The target was translation initiation factor IF-1 from Synechococcus sp.

Target sequence: MSKEDAIEMEGVVTESLPNAMFRVDLDNGFNVLAHISGKIRRNYIKILPGDRVKVELSPYDLNKGRITYRLKKK

Starting nanobody, numbered sequentially along the chain: QLQLVESGGGLVQAGGSLRLSCTASGSTIYMGWFRQGPGKEREFVAVIFVDNGGTYYVDSVKGRFTISRDNAKNTLYLQMNSLKSEDTAVYYCAAQVSYSSGMDYWGKGTRVTVSS

A model of the two together, with the target as the first chain:
Amino acid sequence: MSKEDAIEMEGVVTESLPNAMFRVDLDNGFNVLAHISGKIRRNYIKILPGDRVKVELSPYDLNKGRITYRLKKK
Amino acid sequence: QLQLVESGGGLVQAGGSLRLSCTASGSTIYMGWFRQGPGKEREFVAVIFVDNGGTYYVDSVKGRFTISRDNAKNTLYLQMNSLKSEDTAVYYCAAQVSYSSGMDYWGKGTRVTVSS
């Protein structure tokens, strides 16, 4: 999977799950399971329900999302 | 085994329109279109999330292409308007059948040629 093929969507976190996993309601209406990126983890960025986030998806496996940015401060 | 059969490709003048179809032999959760132009790597075009109808498009086709699906016929469509020469490619239908798999099912492709 190359970086140029990634699907990037915005959404709102609806649920925090164990092991730094989250459910995100994407702006297209789809709810995905997403993990935080290494960048998010290394910078100690906390993700909470209600946060607006950017999620990367692979067009070759749409079940797996990765949170790459927290877009708004809560 | 899921089979995907595309149709609707052909020769069209720039500025014109074309509608591609893809019939699936069974249930899917995601369906999409990819394309491969001459001398280029295959690239993503559009996807539909079958259960809720959500869609996503690559930026280069937004506003010009529309993905849709007829659930009763298990048929995916790509309406392509305002076609440009850079849209020339073999268009592939692809599908994902379960949450535990990937986009593992692919059609053989349908050729679209946009002439100026």

All structures, and all effects of replacements on binding, were computed rather than measured.

## Design 1: G102K

G102K, in the nanobody's third complementarity-determining region (CDR3), was predicted to be neutral. Gly102 had only grazed target Tyr60 and Asp61, whereas the lysine lay against Asp61, and binder Phe49 gained a contact with target Leu62. Although a positive side chain beside an aspartate is chemically reasonable, it brought no clear advantage, and the starting nanobody remained the current lead.

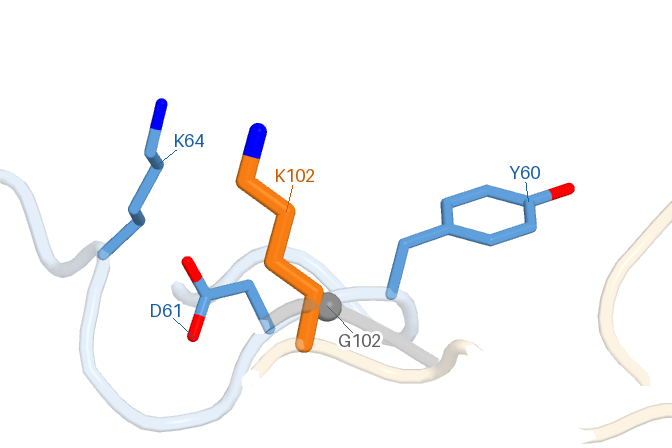
G102K beside target Tyr60, Asp61 and Lys64, with the old residue in gray, the new one in orange and the target's residues in blue. Only one of the repeated predictions is pictured each time, with dashes for its possible hydrogen bonds; the description keeps to bonds found in a majority of the models.

## Design 2: Y30L/Y56K

The pair Y30L/Y56K was predicted to be strongly deleterious. In the current lead, Tyr30 of CDR1 rested against target Phe30 and Leu62 and hydrogen-bonded to Asn63. Binder Tyr56, just after CDR2, covered target Ile7 and Met9 and bonded to the Glu8 backbone. With both rings removed, the complex could not be modelled reliably, and either replacement might have been responsible.

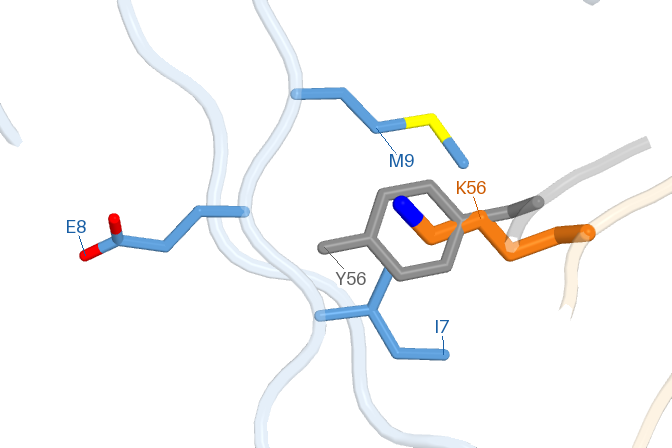
Y56K with target Ile7, Glu8 and Met9.

## Design 3: Y56F

For Y56F, the predicted effect was neutral. Phenylalanine preserved the packing against target Ile7 and Met9 but lacked the hydroxyl that had bonded to Glu8. Binder Val47 gained contacts with target Phe30 and Leu62, and the Thr55 backbone bonded to target Asn28, while binder Phe49 and Ser101 lost their links to Met9 and Asn63, respectively. The hydroxyl appeared dispensable, but the replacement was not retained.

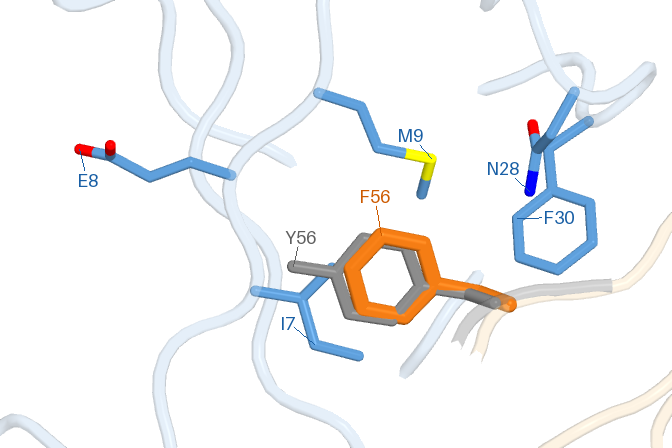
Y56F among target Ile7, Glu8, Met9, Asn28 and Phe30.

## Design 4: D51E/N52F/S101N

D51E/N52F/S101N, spanning CDR2 and CDR3, was predicted to be neutral. Neither acidic residue at position 51 engaged the target consistently. Asn52 had hydrogen-bonded to the backbone of target Gly29, and phenylalanine exchanged that bond for packing against Gly29 and Phe30. Position 101 still bonded to target Asn63 through its backbone, and binder Val47 and Phe49 both reached Leu62. The added packing may simply have offset the lost bond, and the current lead was unchanged.

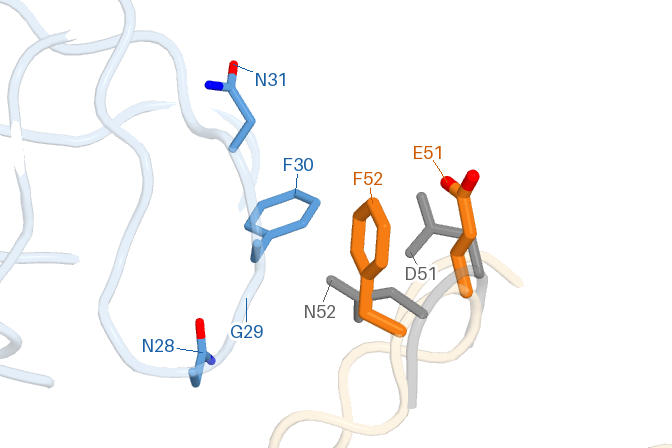
N52F and D51E near target Asn28, Gly29, Phe30 and Asn31.

## Design 5: Y30L/F49M/Y56W

The combination Y30L/F49M/Y56W was predicted to be severely deleterious. It altered three aromatic residues that had covered the target's hydrophobic patch of Ile7, Met9, Phe30 and Leu62, with Phe49 of CDR2 lying on Met9 and Phe30. No dependable binding arrangement emerged. Because the new side chains were all hydrophobic, the result suggested that shape also mattered, although it did not show at which position.

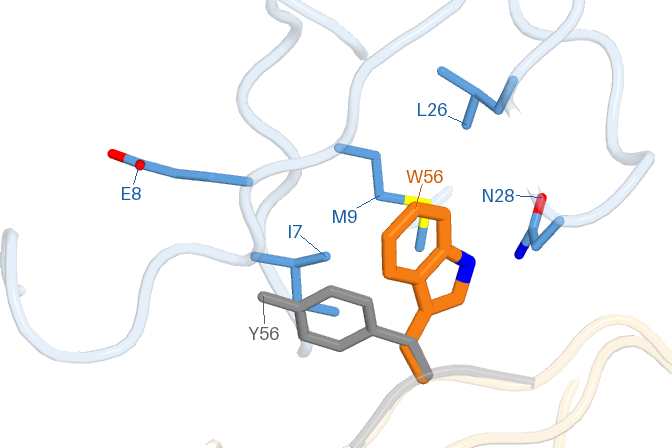
Y56W, superimposed on the earlier design's pose, with target Ile7, Glu8, Met9, Leu26 and Asn28.

## Design 6: G54A/S101G/G102K

Together, G54A/S101G/G102K were predicted to be beneficial, and all three were carried into the current lead. In CDR2, alanine turned a marginal approach to target Asn28 into a packing contact. In CDR3, Gly101 kept the backbone bond to target Asn63 and Lys102 settled against Asp61, although binder Gln96 lost its bond to the Leu62 backbone. Since G102K alone had been neutral, the gain presumably required at least one of the other replacements.

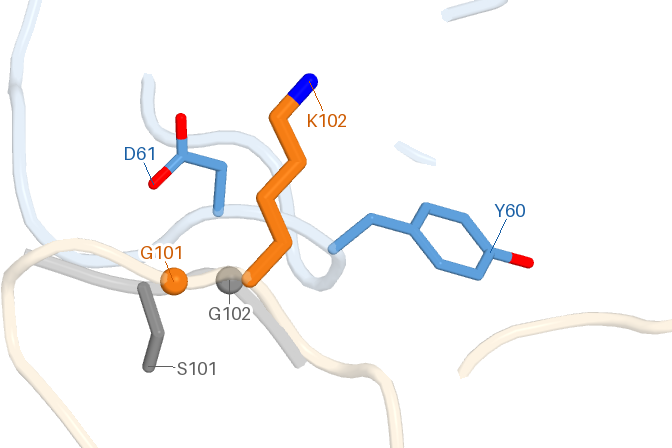
S101G and G102K beside target Tyr60 and Asp61.

## Design 7: Y30L/V47T

Y30L/V47T had a strongly deleterious predicted effect. Val47, on the strand leading into CDR2, had lain just within reach of target Ile7 and Leu62, so threonine would bring a hydroxyl near a nonpolar surface. Leucine at position 30 could supply neither a ring nor a side-chain bond to target Asn63. The new contacts were too uncertain to interpret, but the recurrence of Y30L in large losses made it the likelier cause.

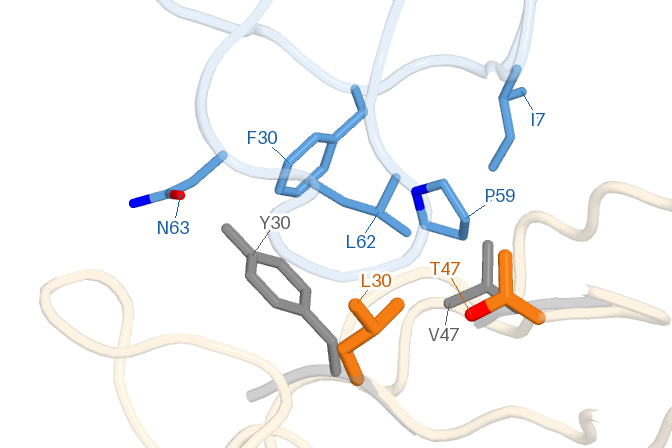
Y30L and V47T with target Ile7, Phe30, Pro59, Leu62 and Asn63.

## Design 8: Y30V/A54G/M103L

The design carrying Y30V/A54G/M103L was predicted to be highly deleterious. It removed the ring at position 30 and the methyl group that had touched target Asn28. It also put a branched side chain in place of Met103, a CDR3 residue that had both packed against target Tyr60 and paired with its backbone. The nanobody could no longer be placed with confidence, and the three effects could not be separated.

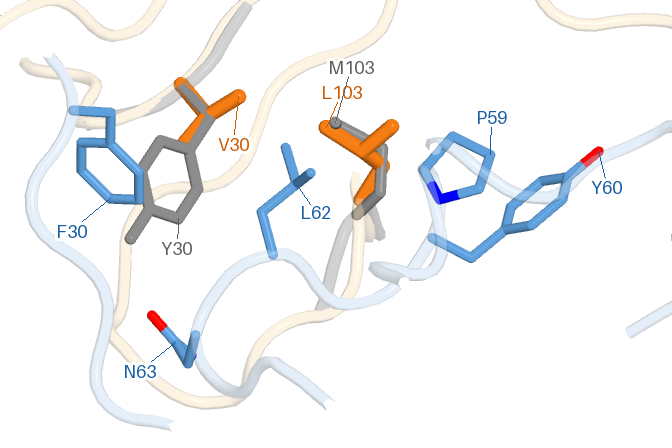
Y30V and M103L, overlaid on the earlier design's pose, with target Phe30, Pro59, Tyr60, Leu62 and Asn63.

## Design 9: Y30A/N52F/Y56F

Y30A/N52F/Y56F was predicted to be strongly deleterious, and it yielded no trustworthy model of the interface. Each phenylalanine had been tolerated in an earlier design, which pointed to Ala30, too short to reproduce the tyrosine's contacts with target Phe30, Leu62 and Asn63. Simultaneous loss of the bonds from binder Asn52 and Tyr56 to the target backbone may also have contributed.

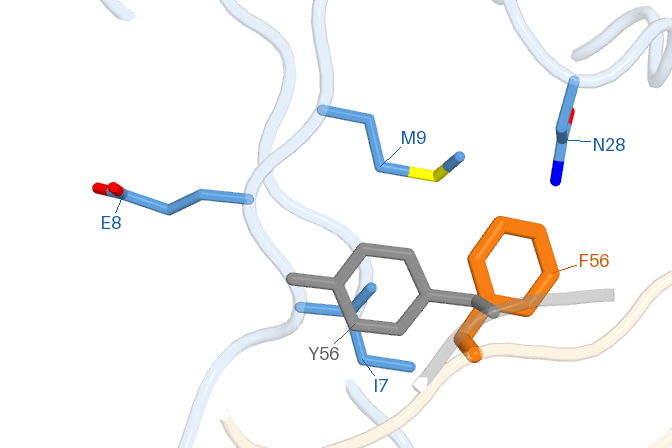
Y56F beside target Ile7, Glu8, Met9 and Asn28.

## Design 10: I29N

The single CDR1 replacement I29N was predicted to be deleterious. Isoleucine had only brushed target Asn63, and asparagine made similarly slight contact with Phe30, so the effect was probably indirect. Binder Tyr30 switched its hydrogen bond from target Asn63 to the Pro59 backbone, binder Tyr99 lost its bond to Asn63, and Ala54 left target Asn28. New backbone bonds from binder Arg42 to Tyr60 and from Ser100 to Asn63 apparently did not compensate.

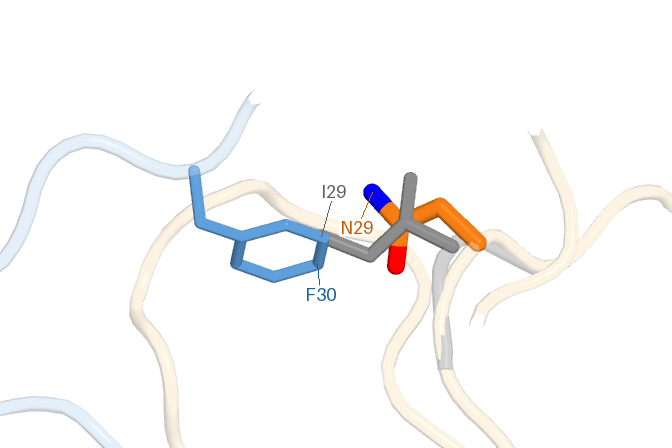
I29N near target Phe30, with the previous binder superimposed on the new pose.

## Design 11: M103S

On its own, M103S was predicted to be severely deleterious. Serine could in principle have kept the backbone pairing with target Tyr60, but its small polar side chain offered little to lay against that ring. No reliable complex was obtained. The methionine's nonpolar bulk therefore seemed important, perhaps also for holding the backbone in position to bond.

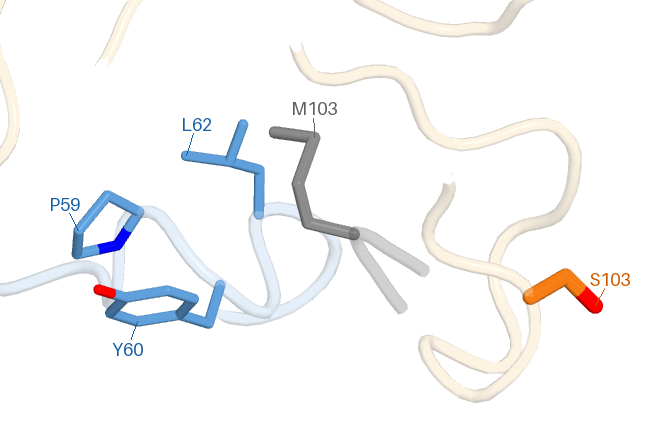
M103S, placed on the earlier design's pose, with target Pro59, Tyr60 and Leu62.

## Design 12: Y30V/G101Y

For Y30V/G101Y, the prediction was strongly deleterious. Valine removed the aromatic face presented to target Phe30 and Leu62, while tyrosine added bulk where CDR3 had bonded to Asn63 through its backbone. The binding geometry was left unresolved. The loss matched those of earlier designs lacking Tyr30, so it revealed little about Tyr101 itself.

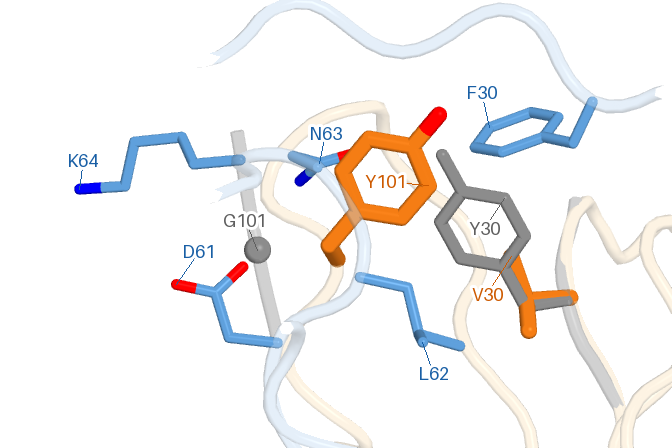
G101Y and Y30V, overlaid on the earlier design's pose, with target Phe30, Asp61, Leu62, Asn63 and Lys64.

## Design 13: F49A/Y56E

F49A/Y56E was predicted to be neutral and was not adopted. Alanine gave up most of the contact that Phe49 had made with target Phe30 and Leu62, but binder Val47 now met both. Glu56 still lay against target Ile7 and Met9, presumably through its methylene groups, and bonded to Asn28 instead of Glu8. Binder Arg42 gained a bond to target Tyr60, while Ala54 lost contact with Asn28. Neither of the replaced rings thus appeared essential.

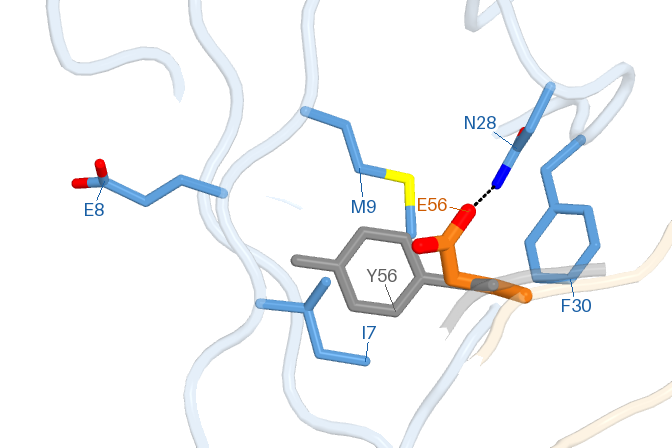
Y56E among target Ile7, Glu8, Met9, Asn28 and Phe30.

## Design 14: Y30L

Y30L alone was predicted to be strongly deleterious, again leaving no credible binding arrangement. This isolated a replacement previously seen only in combination and showed that it sufficed for a large computed loss. Leucine is hydrophobic but neither flat nor capable of side-chain hydrogen bonding, so the site formed by target Phe30, Leu62 and Asn63 seemed to require at least one of those properties.

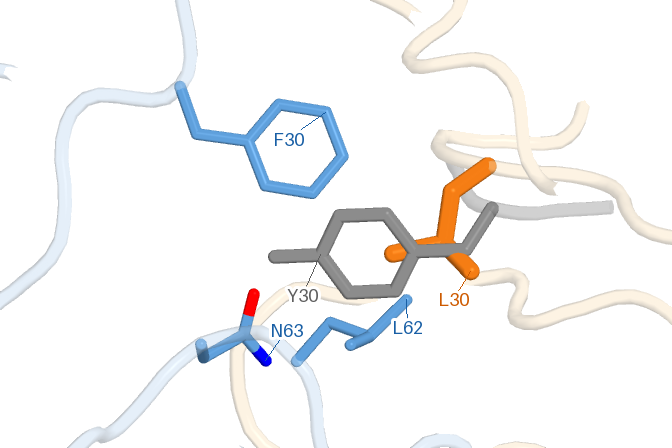
Y30L beside target Phe30, Leu62 and Asn63.

## Design 15: I29L/Y30H

The adjacent replacements I29L/Y30H were predicted to be beneficial, and this design became the current lead. Histidine, a flat ring with polar atoms, reproduced the tyrosine's packing against target Phe30 and Leu62 and its bond to Asn63. Leu29 made no persistent target contact. Elsewhere, binder Val47 met target Leu62, Phe49 reached target Leu57, and Gln96 bonded to Asp61. Histidine evidently suited the site, although the gain could not be assigned to either replacement alone.

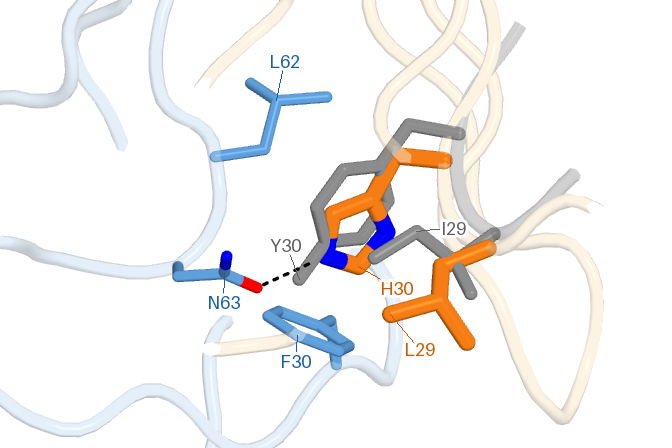
Y30H and I29L with target Phe30, Leu62 and Asn63.

## Design 16: F49N

F49N was predicted to be beneficial and was retained. Phe49 had contacted target Met9, Phe30, Leu57 and Leu62, whereas asparagine touched only Phe30, which binder Val47 now also reached. Binder His30 lost its bond to Asn63, and Phe44 and Ala54 lost contact with target Asp5 and Asn28, respectively. These changes did not readily explain the improvement, although a smaller residue may have let Val47 settle against the hydrophobic patch.

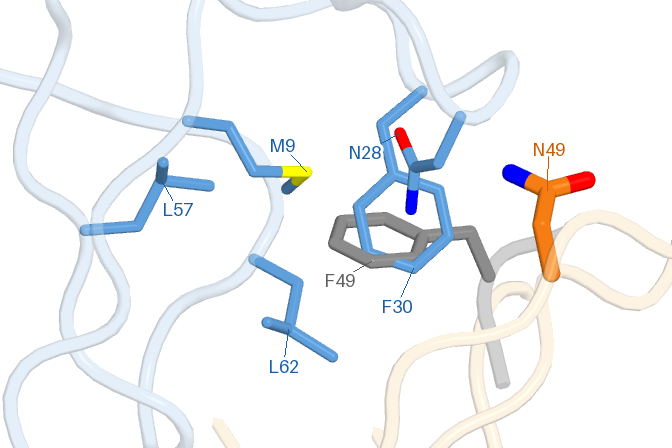
F49N among target Met9, Asn28, Phe30, Leu57 and Leu62.

## The final design and the target's preferences

Design 16 was the best overall. It carried I29L/Y30H/F49N/G54A/S101G/G102K, a set predicted to be strongly beneficial relative to the starting nanobody, and its interface was modelled with confidence.

Final sequence: QLQLVESGGGLVQAGGSLRLSCTASGSTLHMGWFRQGPGKEREFVAVINVDNGATYYVDSVKGRFTISRDNAKNTLYLQMNSLKSEDTAVYYCAAQVSYSGKMDYWGKGTRVTVSS

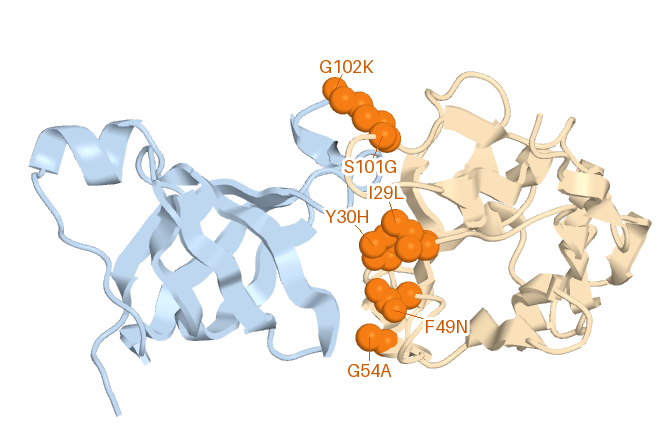
The whole final complex, with the target in pale blue, the binder in pale orange and the side chains that differ from the start as orange spheres.

The predictions favored a binder with two principal anchors. The first was an aromatic ring, tyrosine or histidine, at position 30 against target Phe30 and Leu62. Its shape probably mattered more than its bond to Asn63, which the final design lacked. The second was a long nonpolar side chain at position 103, where methionine met target Tyr60. Binder Phe34, Phe44 and Trp106 completed the packing around target Pro59 and Tyr60, while Gln96 and the CDR3 backbone hydrogen-bonded along target Asp61 to Asn63. Those four side chains were never varied, so their importance was inferred from contacts alone.

Around CDR2 the predictions were more permissive. Asparagine was favored over phenylalanine at position 49, with Val47 covering the adjacent hydrophobic surface, and tyrosine, phenylalanine or glutamate at position 56 could each lie against target Ile7 and Met9. Ala54, Gly101 and Lys102 were favored as a group. The predictions argued for keeping position 29 hydrophobic, and for avoiding asparagine there, aliphatic residues at position 30 and a small polar residue such as serine at position 103.